Biochemist: The target is a DUF3310 domain-containing protein: MTSSPDYKYNEGALIKELQSYIDSTYGEHYSQNKYQATEFIIDGGHGEGFCIGNILKYAQRYGKKDGYNRKDLLKVLHYAIIALHVHDLREYEKEQFDLFCS

The starting minibinder is: GLEILIRLLNVIGDEEERPENRRAAEEAFTIVAVQAIIELIDELEDGDMDEASAEEYRAILDVLEENRDTQPIVARFLGYINVAEIRANIPN

In silico complex, binder last:
Amino acid sequence: MTSSPDYKYNEGALIKELQSYIDSTYGEHYSQNKYQATEFIIDGGHGEGFCIGNILKYAQRYGKKDGYNRKDLLKVLHYAIIALHVHDLREYEKEQFDLFCS
Amino acid sequence: GLEILIRLLNVIGDEEERPENRRAAEEAFTIVAVQAIIELIDELEDGDMDEASAEEYRAILDVLEENRDTQPIVARFLGYINVAEIRANIPN
């Protein structure tokens, strides 16, 4: 195993926590509907706005008078990962279209 | 919410409505409906759904199912999600 950097902000453990959080959402059968609904809006061409909107929603919830919820930050990170996926899909589709038209 | 969803479906289904307004309402429907399902699932996962929220989510699912046969965008959305499975998990 290669050595890890000496992380200043506990990044290694926090990334593992994020992974565990995301994995837990796949463990419930009804939770798959959340991802299928997300596919519907992505297929409708609104994936970027959907992801950015939810990043903003959960960032704005964090630190309100009702509390500082760790899960709000985990949701921000999860939607950012989904946004990276949506970004990559758009670049792949653009590349395939360009090849078809060349 | 439920009220916004119903208003959007009324615009989408209104034959006297301008086509550009119907298309805009379909785009808004996509955003509102998906967000409602995601919030429903999040509350199920958190285990903190109260009775009022449960009733509102059931009503949202009812509206979707009632419009399946008359609204193609609803039929498409219901092809992505399993409403029966979602409903079965809402607390009674």

Structural biologist: Every structure and every effect on binding we discuss is a computed prediction rather than a measurement.

Biochemist: Is a mutant with binder edits T30S and I41V predicted to out-bind the starting design?

Structural biologist: No, it ties, so the starting design remains the parent sequence. Both edits shorten side chains on binder helix 2. V41 still lies against target Y30, S31 and K34, while S30 keeps target F40 but loses target I41. The binder's R76 also picks up F40.

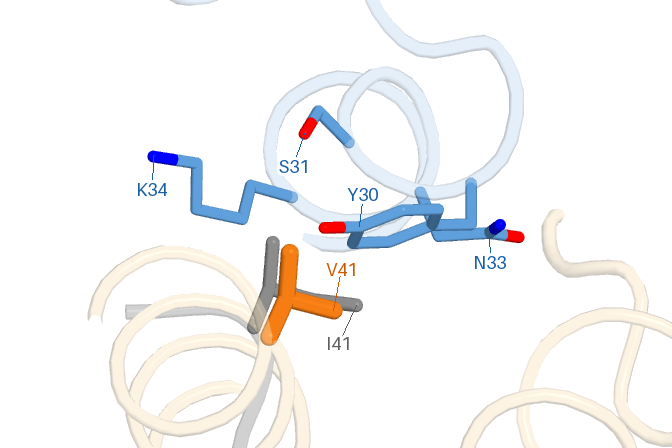
Binder edit I41V near target Y30, S31, N33 and K34, with the old side chain gray, the new one orange and target residues blue. Dashes in these pictures mark polar contacts in a single prediction; a bond that most other predictions lack is treated as absent in the text.

Biochemist: Assume T30A is introduced alone. Is binding predicted to drop?

Structural biologist: No, it's predicted to stay level. Like serine, alanine keeps target F40 and lets go of target I41, so threonine's hydroxyl and branching both seem dispensable.

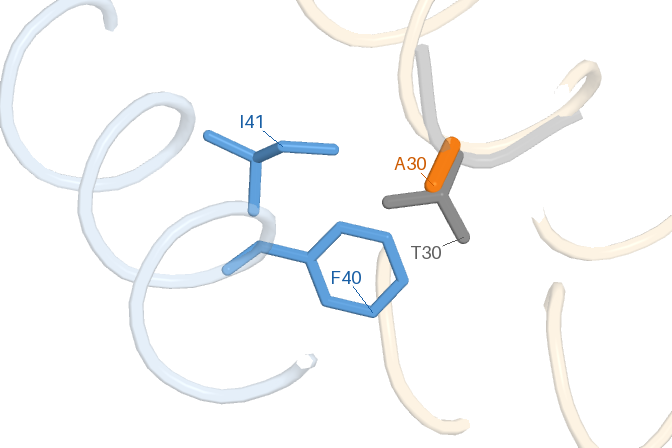
Binder edit T30A beside target F40 and I41.

Biochemist: In the model, is the target bound less tightly after Y80L?

Structural biologist: Yes, less tightly. Y80, on binder helix 4, spreads over target Q36, E39, F40 and D43 and hydrogen-bonds to D43. Leucine reaches only F40, and binder I37 and I81 lose their contacts too. New salt bridges elsewhere apparently can't replace that broad coverage.

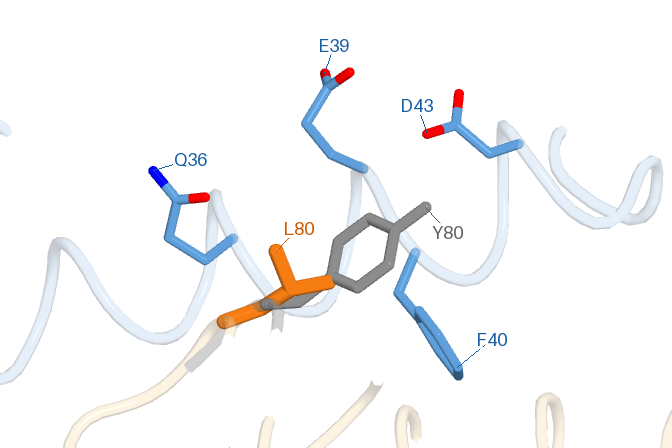
Binder edit Y80L with target Q36, E39, F40 and D43.

Biochemist: Suppose someone swaps in V34F. Is that a predicted upgrade for binding?

Structural biologist: No, more of a wash. V34, on binder helix 2, nestles among target A37, F40, I41 and F50. The ring gives up F50, and binder E27, T30 and I31 lose contacts while I38 and D42 gain some. The bulk seems merely to redistribute the packing.

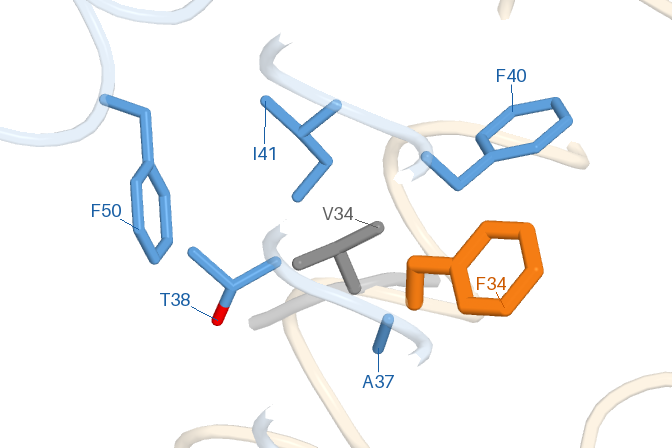
Binder edit V34F among target A37, T38, F40, I41 and F50.

Biochemist: Is E45R expected to be affinity-enhancing or affinity-reducing?

Structural biologist: Enhancing, so this mutant becomes the parent sequence. The glutamate, on binder helix 2, hydrogen-bonds to target S31 and pairs with K34. Arginine keeps the contact with target Y30 but trades those partners for a hydrogen bond to S24, packing on T25 and a salt bridge with E28. A longer side chain that is no longer acidic probably suits the patch around E28.

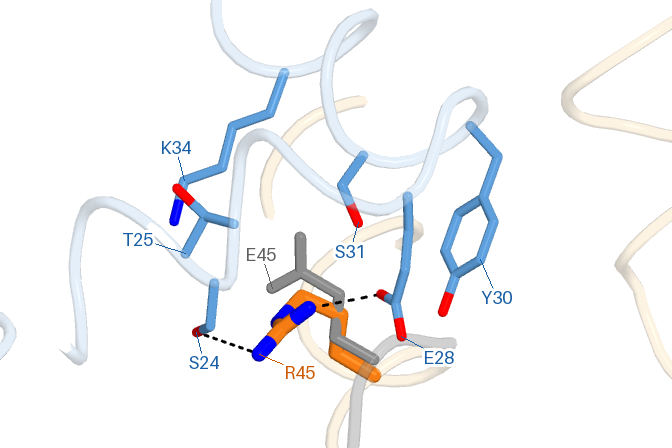
Binder edit E45R with target S24, T25, E28, Y30, S31 and K34.

Biochemist: Can an I31F mutant out-bind that parent sequence in the prediction?

Structural biologist: Yes, it can, and it carries forward. Isoleucine at this helix 2 position touches only target I41, whereas phenylalanine also reaches H46 and F50. Binder V34 slips off target F40, but the ring's wider fit against nonpolar and aromatic neighbours likely outweighs that.

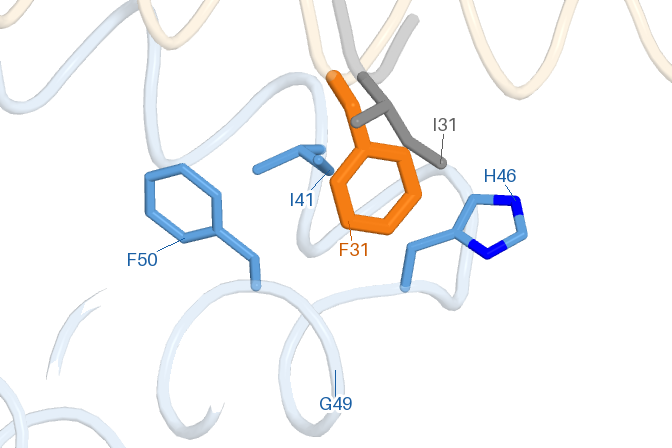
Binder edit I31F near target I41, H46, G49 and F50.

Biochemist: Assume F31M and F77L come in together. Is binding predicted to drop?

Structural biologist: Yes, it is. M31 holds target I41 and H46 but loses F50. On binder helix 4, L77 holds target F40 but loses A37. Each edit removes a ring and some packing, so either could be responsible.

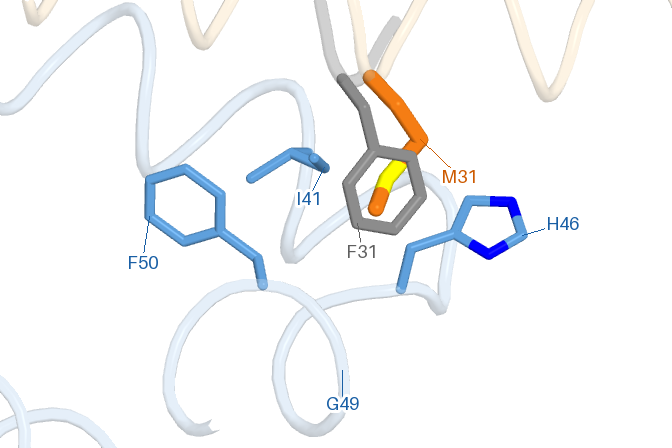
Binder edit F31M near target I41, H46, G49 and F50.

Biochemist: Is the target expected to be bound less tightly after L44I?

Structural biologist: No, about equally tightly, and the parent sequence stays. Either isomer rests on target Y30 from binder helix 2, suggesting that the branching matters little. Added contacts elsewhere, including binder D46 with target K75, bring no clear benefit.

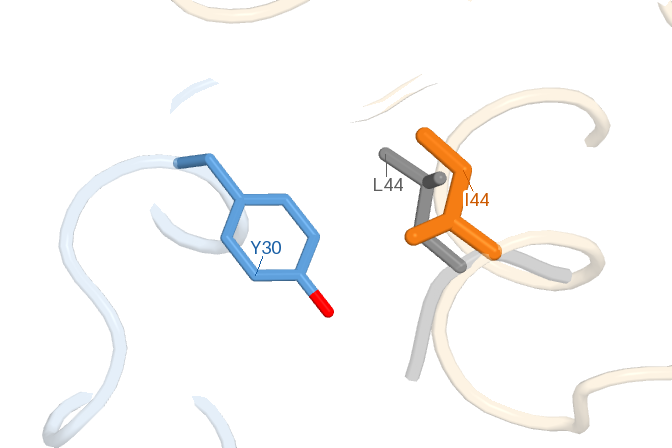
Binder edit L44I beside target Y30.

Biochemist: Suppose we take F31A with E85Y. Is that an upgrade for modelled binding?

Structural biologist: No, a large downgrade. A31 loses target H46 and F50 and only grazes I41. E85, on binder helix 5, hydrogen-bonds to target H29 and N33 and leans on Y30, while tyrosine hardly meets any of them. Losing the ring at 31 is a plausible cause, but this mutant can't separate the edits.

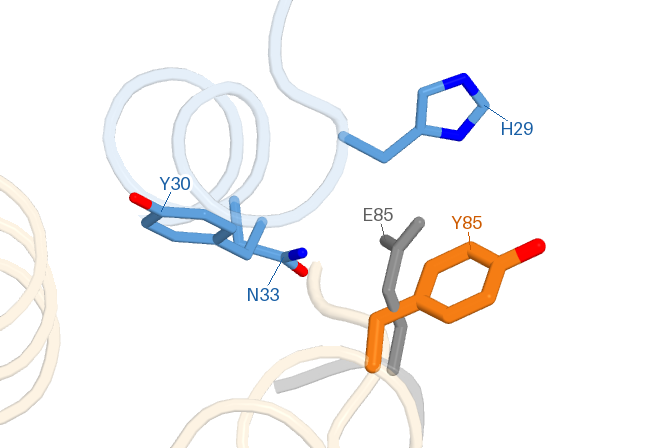
Binder edit E85Y with target H29, Y30 and N33.

Biochemist: Is E27M expected to enhance affinity or reduce it?

Structural biologist: Neither. Glutamate and methionine both lie against target H46 from binder helix 2, so that contact doesn't appear to need a charge.

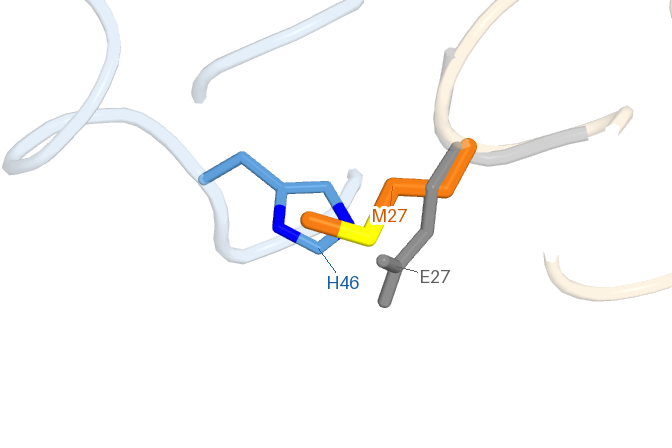
Binder edit E27M beside target H46.

Biochemist: Is a mutant with F31Y and I38V predicted to out-bind the parent sequence?

Structural biologist: Yes, and both edits carry forward. Y31 keeps the ring's contacts with target I41, H46 and F50 and extends to G49. The smaller V38, also on helix 2, still meets target K34 and F50. Elsewhere, binder V34 regains target F40, D42 hydrogen-bonds to target Y58, and D46 pairs with target K75. Tyrosine's reach may help, but the credit belongs to the pair.

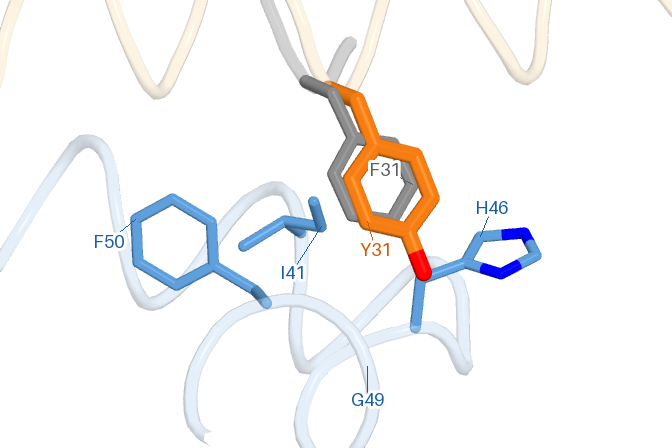
Binder edit F31Y near target I41, H46, G49 and F50.

Biochemist: Assume R45W and E85S are introduced. Is binding predicted to drop?

Structural biologist: No, it's predicted to hold level, and the parent sequence stays. Tryptophan gives up arginine's hydrogen bond and salt bridge, yet covers target S24, T25, E28 and S31. S85 makes only glancing contact with target H29, Y30 and N33. Unless the edits offset each other, packing can substitute for charge at 45, and E85's hydrogen bonds are dispensable.

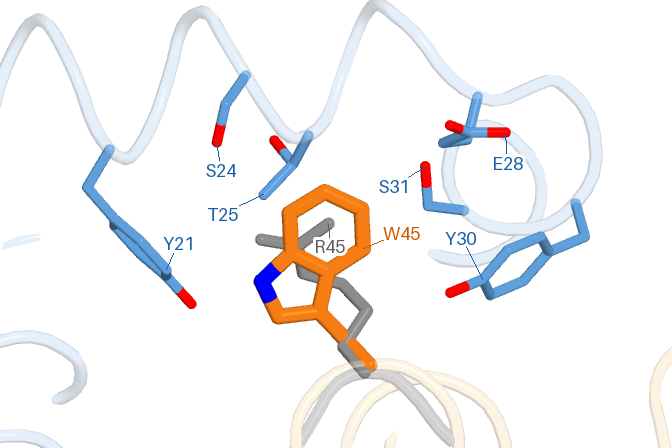
Binder edit R45W with target Y21, S24, T25, E28, Y30 and S31.

Biochemist: Does the model have the target bound less tightly after I73V?

Structural biologist: No, equally tightly. This helix 4 position on the binder only brushes target F40 with either residue, so there is probably little to lose.

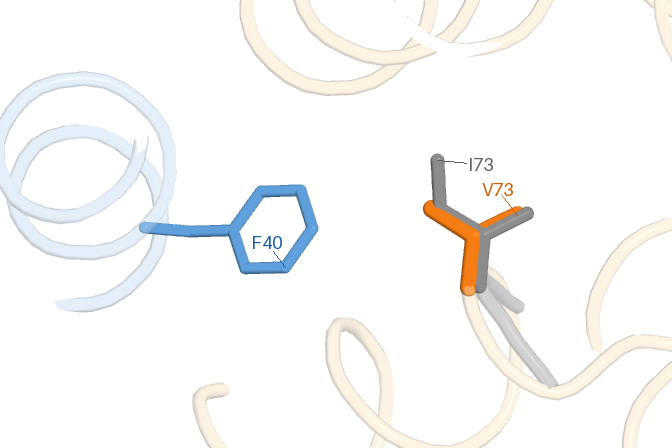
Binder edit I73V near target F40.

Biochemist: Suppose someone swaps in Y31I and V34L. Is that a predicted upgrade?

Structural biologist: No, a steep downgrade. I31 keeps only target H46, losing I41, G49 and F50. L34 also loses F50, and binder T30, I37 and D46 shed contacts. Since V34F gives up F50 without a predicted penalty, I suspect the missing ring at 31, though leucine may contribute.

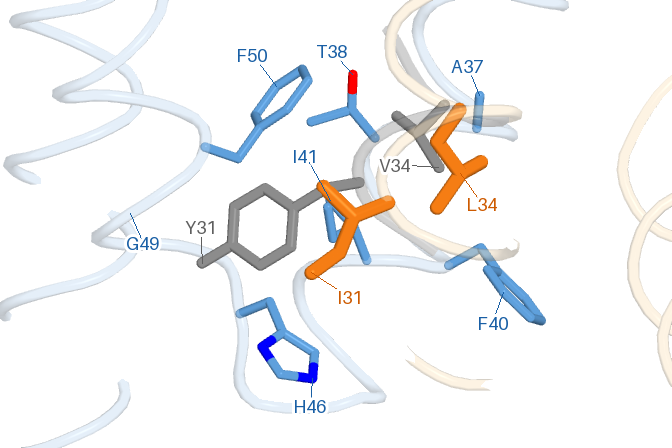
Binder edits V34L and Y31I with target A37, T38, F40, I41, H46, G49 and F50.

Biochemist: Is Y80W expected to be affinity-enhancing or affinity-reducing?

Structural biologist: Neither. Tryptophan loses target Q36 and the hydrogen bond to D43 but still lies across E39, F40 and D43. That suggests a broad aromatic face matters more here than the hydroxyl.

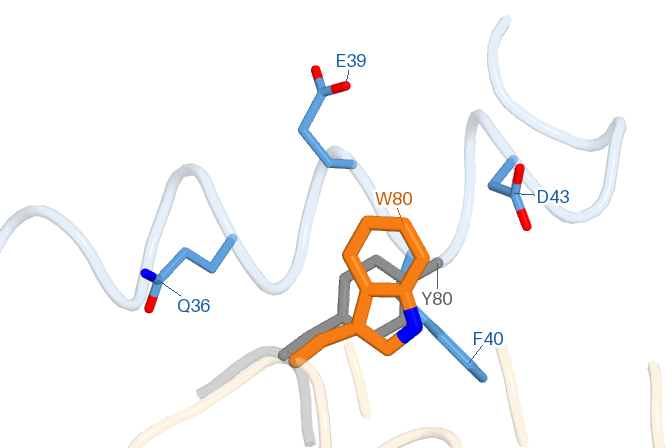
Binder edit Y80W with target Q36, E39, F40 and D43.

Biochemist: On the current parent sequence, can Y80L come out ahead in predicted binding?

Structural biologist: No, it falls short, as it does on the starting design. Leucine again touches only target F40, and binder Y31 loses target G49. The edits adopted since the start don't appear to make a ring at 80 optional.

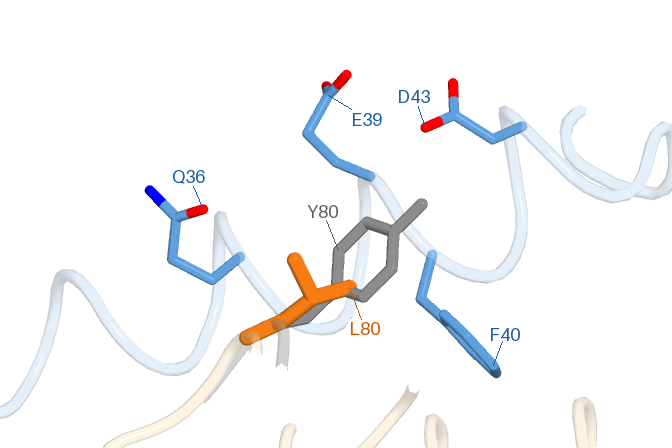
Binder edit Y80L in the current parent sequence, with target Q36, E39, F40 and D43.

Biochemist: Assume E27D and F77Y are introduced. Is binding predicted to drop?

Structural biologist: No, it's predicted to stay level. D27 adds a hydrogen bond to target H46, and Y77 covers target A37 and F40 just as phenylalanine does. The new bond may only repay the cost of displacing water.

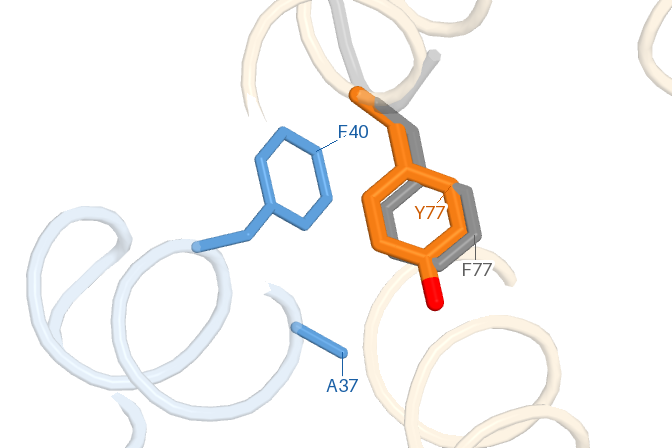
Binder edit F77Y beside target A37 and F40.

Biochemist: Is the target predicted to be bound less tightly after E27I?

Structural biologist: No, just as tightly. Isoleucine also sits against target H46, and binder Q35 picks up target F50 to no evident advantage. Position 27 seems to accept acidic and nonpolar side chains alike.

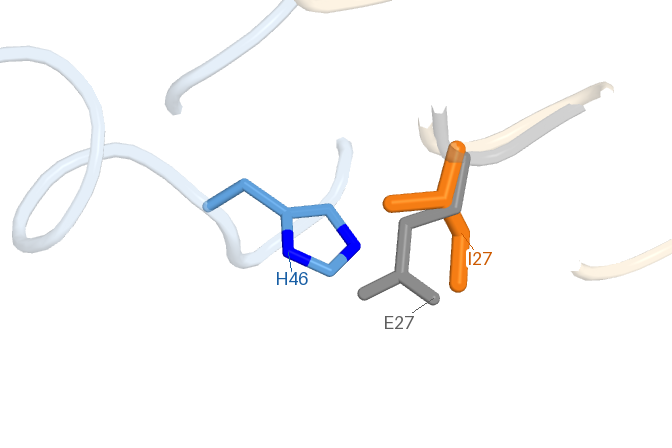
Binder edit E27I beside target H46.

Biochemist: Suppose someone swaps in I81N. Is that an upgrade for computed binding?

Structural biologist: No, a large downgrade. I81, in the binder loop after helix 4, packs against target Q36 and A37. Asparagine keeps only A37, and binder F77 loses its own contact with that residue. A polar amide probably fits this nonpolar cluster poorly and unsettles its neighbour.

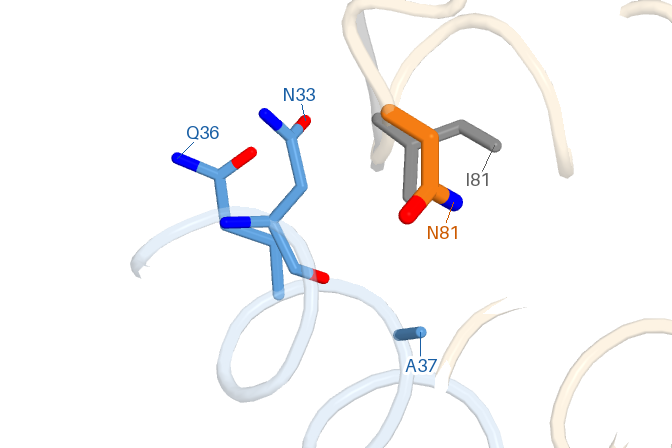
Binder edit I81N with target N33, Q36 and A37.

Biochemist: Which design is best overall?

Structural biologist: The one carrying I31Y, I38V and E45R. It is predicted to bind far better than the start, with a confidently modelled interface. Its sequence is: GLEILIRLLNVIGDEEERPENRRAAEEAFTYVAVQAIVELIDELRDGDMDEASAEEYRAILDVLEENRDTQPIVARFLGYINVAEIRANIPN

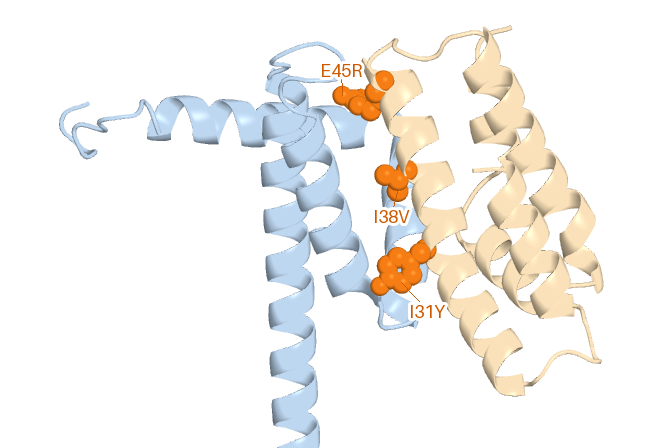
The whole final complex, with the target pale blue, the binder pale orange and side chains that differ from the start as orange spheres.

Biochemist: So what does this target want from a binder?

Structural biologist: The predictions favor broad packing over the target surface from Q36 to F50. That means an aromatic ring at binder 31 against target I41, H46 and F50, tyrosine or tryptophan at 80 across target E39, F40 and D43, and nonpolar isoleucine at 81 against target Q36 and A37. Phenylalanine or tyrosine suits binder 77, and valine is enough at 34 and 38. At 45, they favor a large side chain reaching target S24, T25 and E28, with arginine preferred over glutamate.

Binder E39, D42 and D46 pair with target lysines in the final model, though no mutant tests them. Binder positions 27, 30, 41, 44 and 73 tolerate the substitutions tried. The predictions argue against leucine at 80, asparagine at 81 and removing the ring at 31, although that last change always comes with a second edit.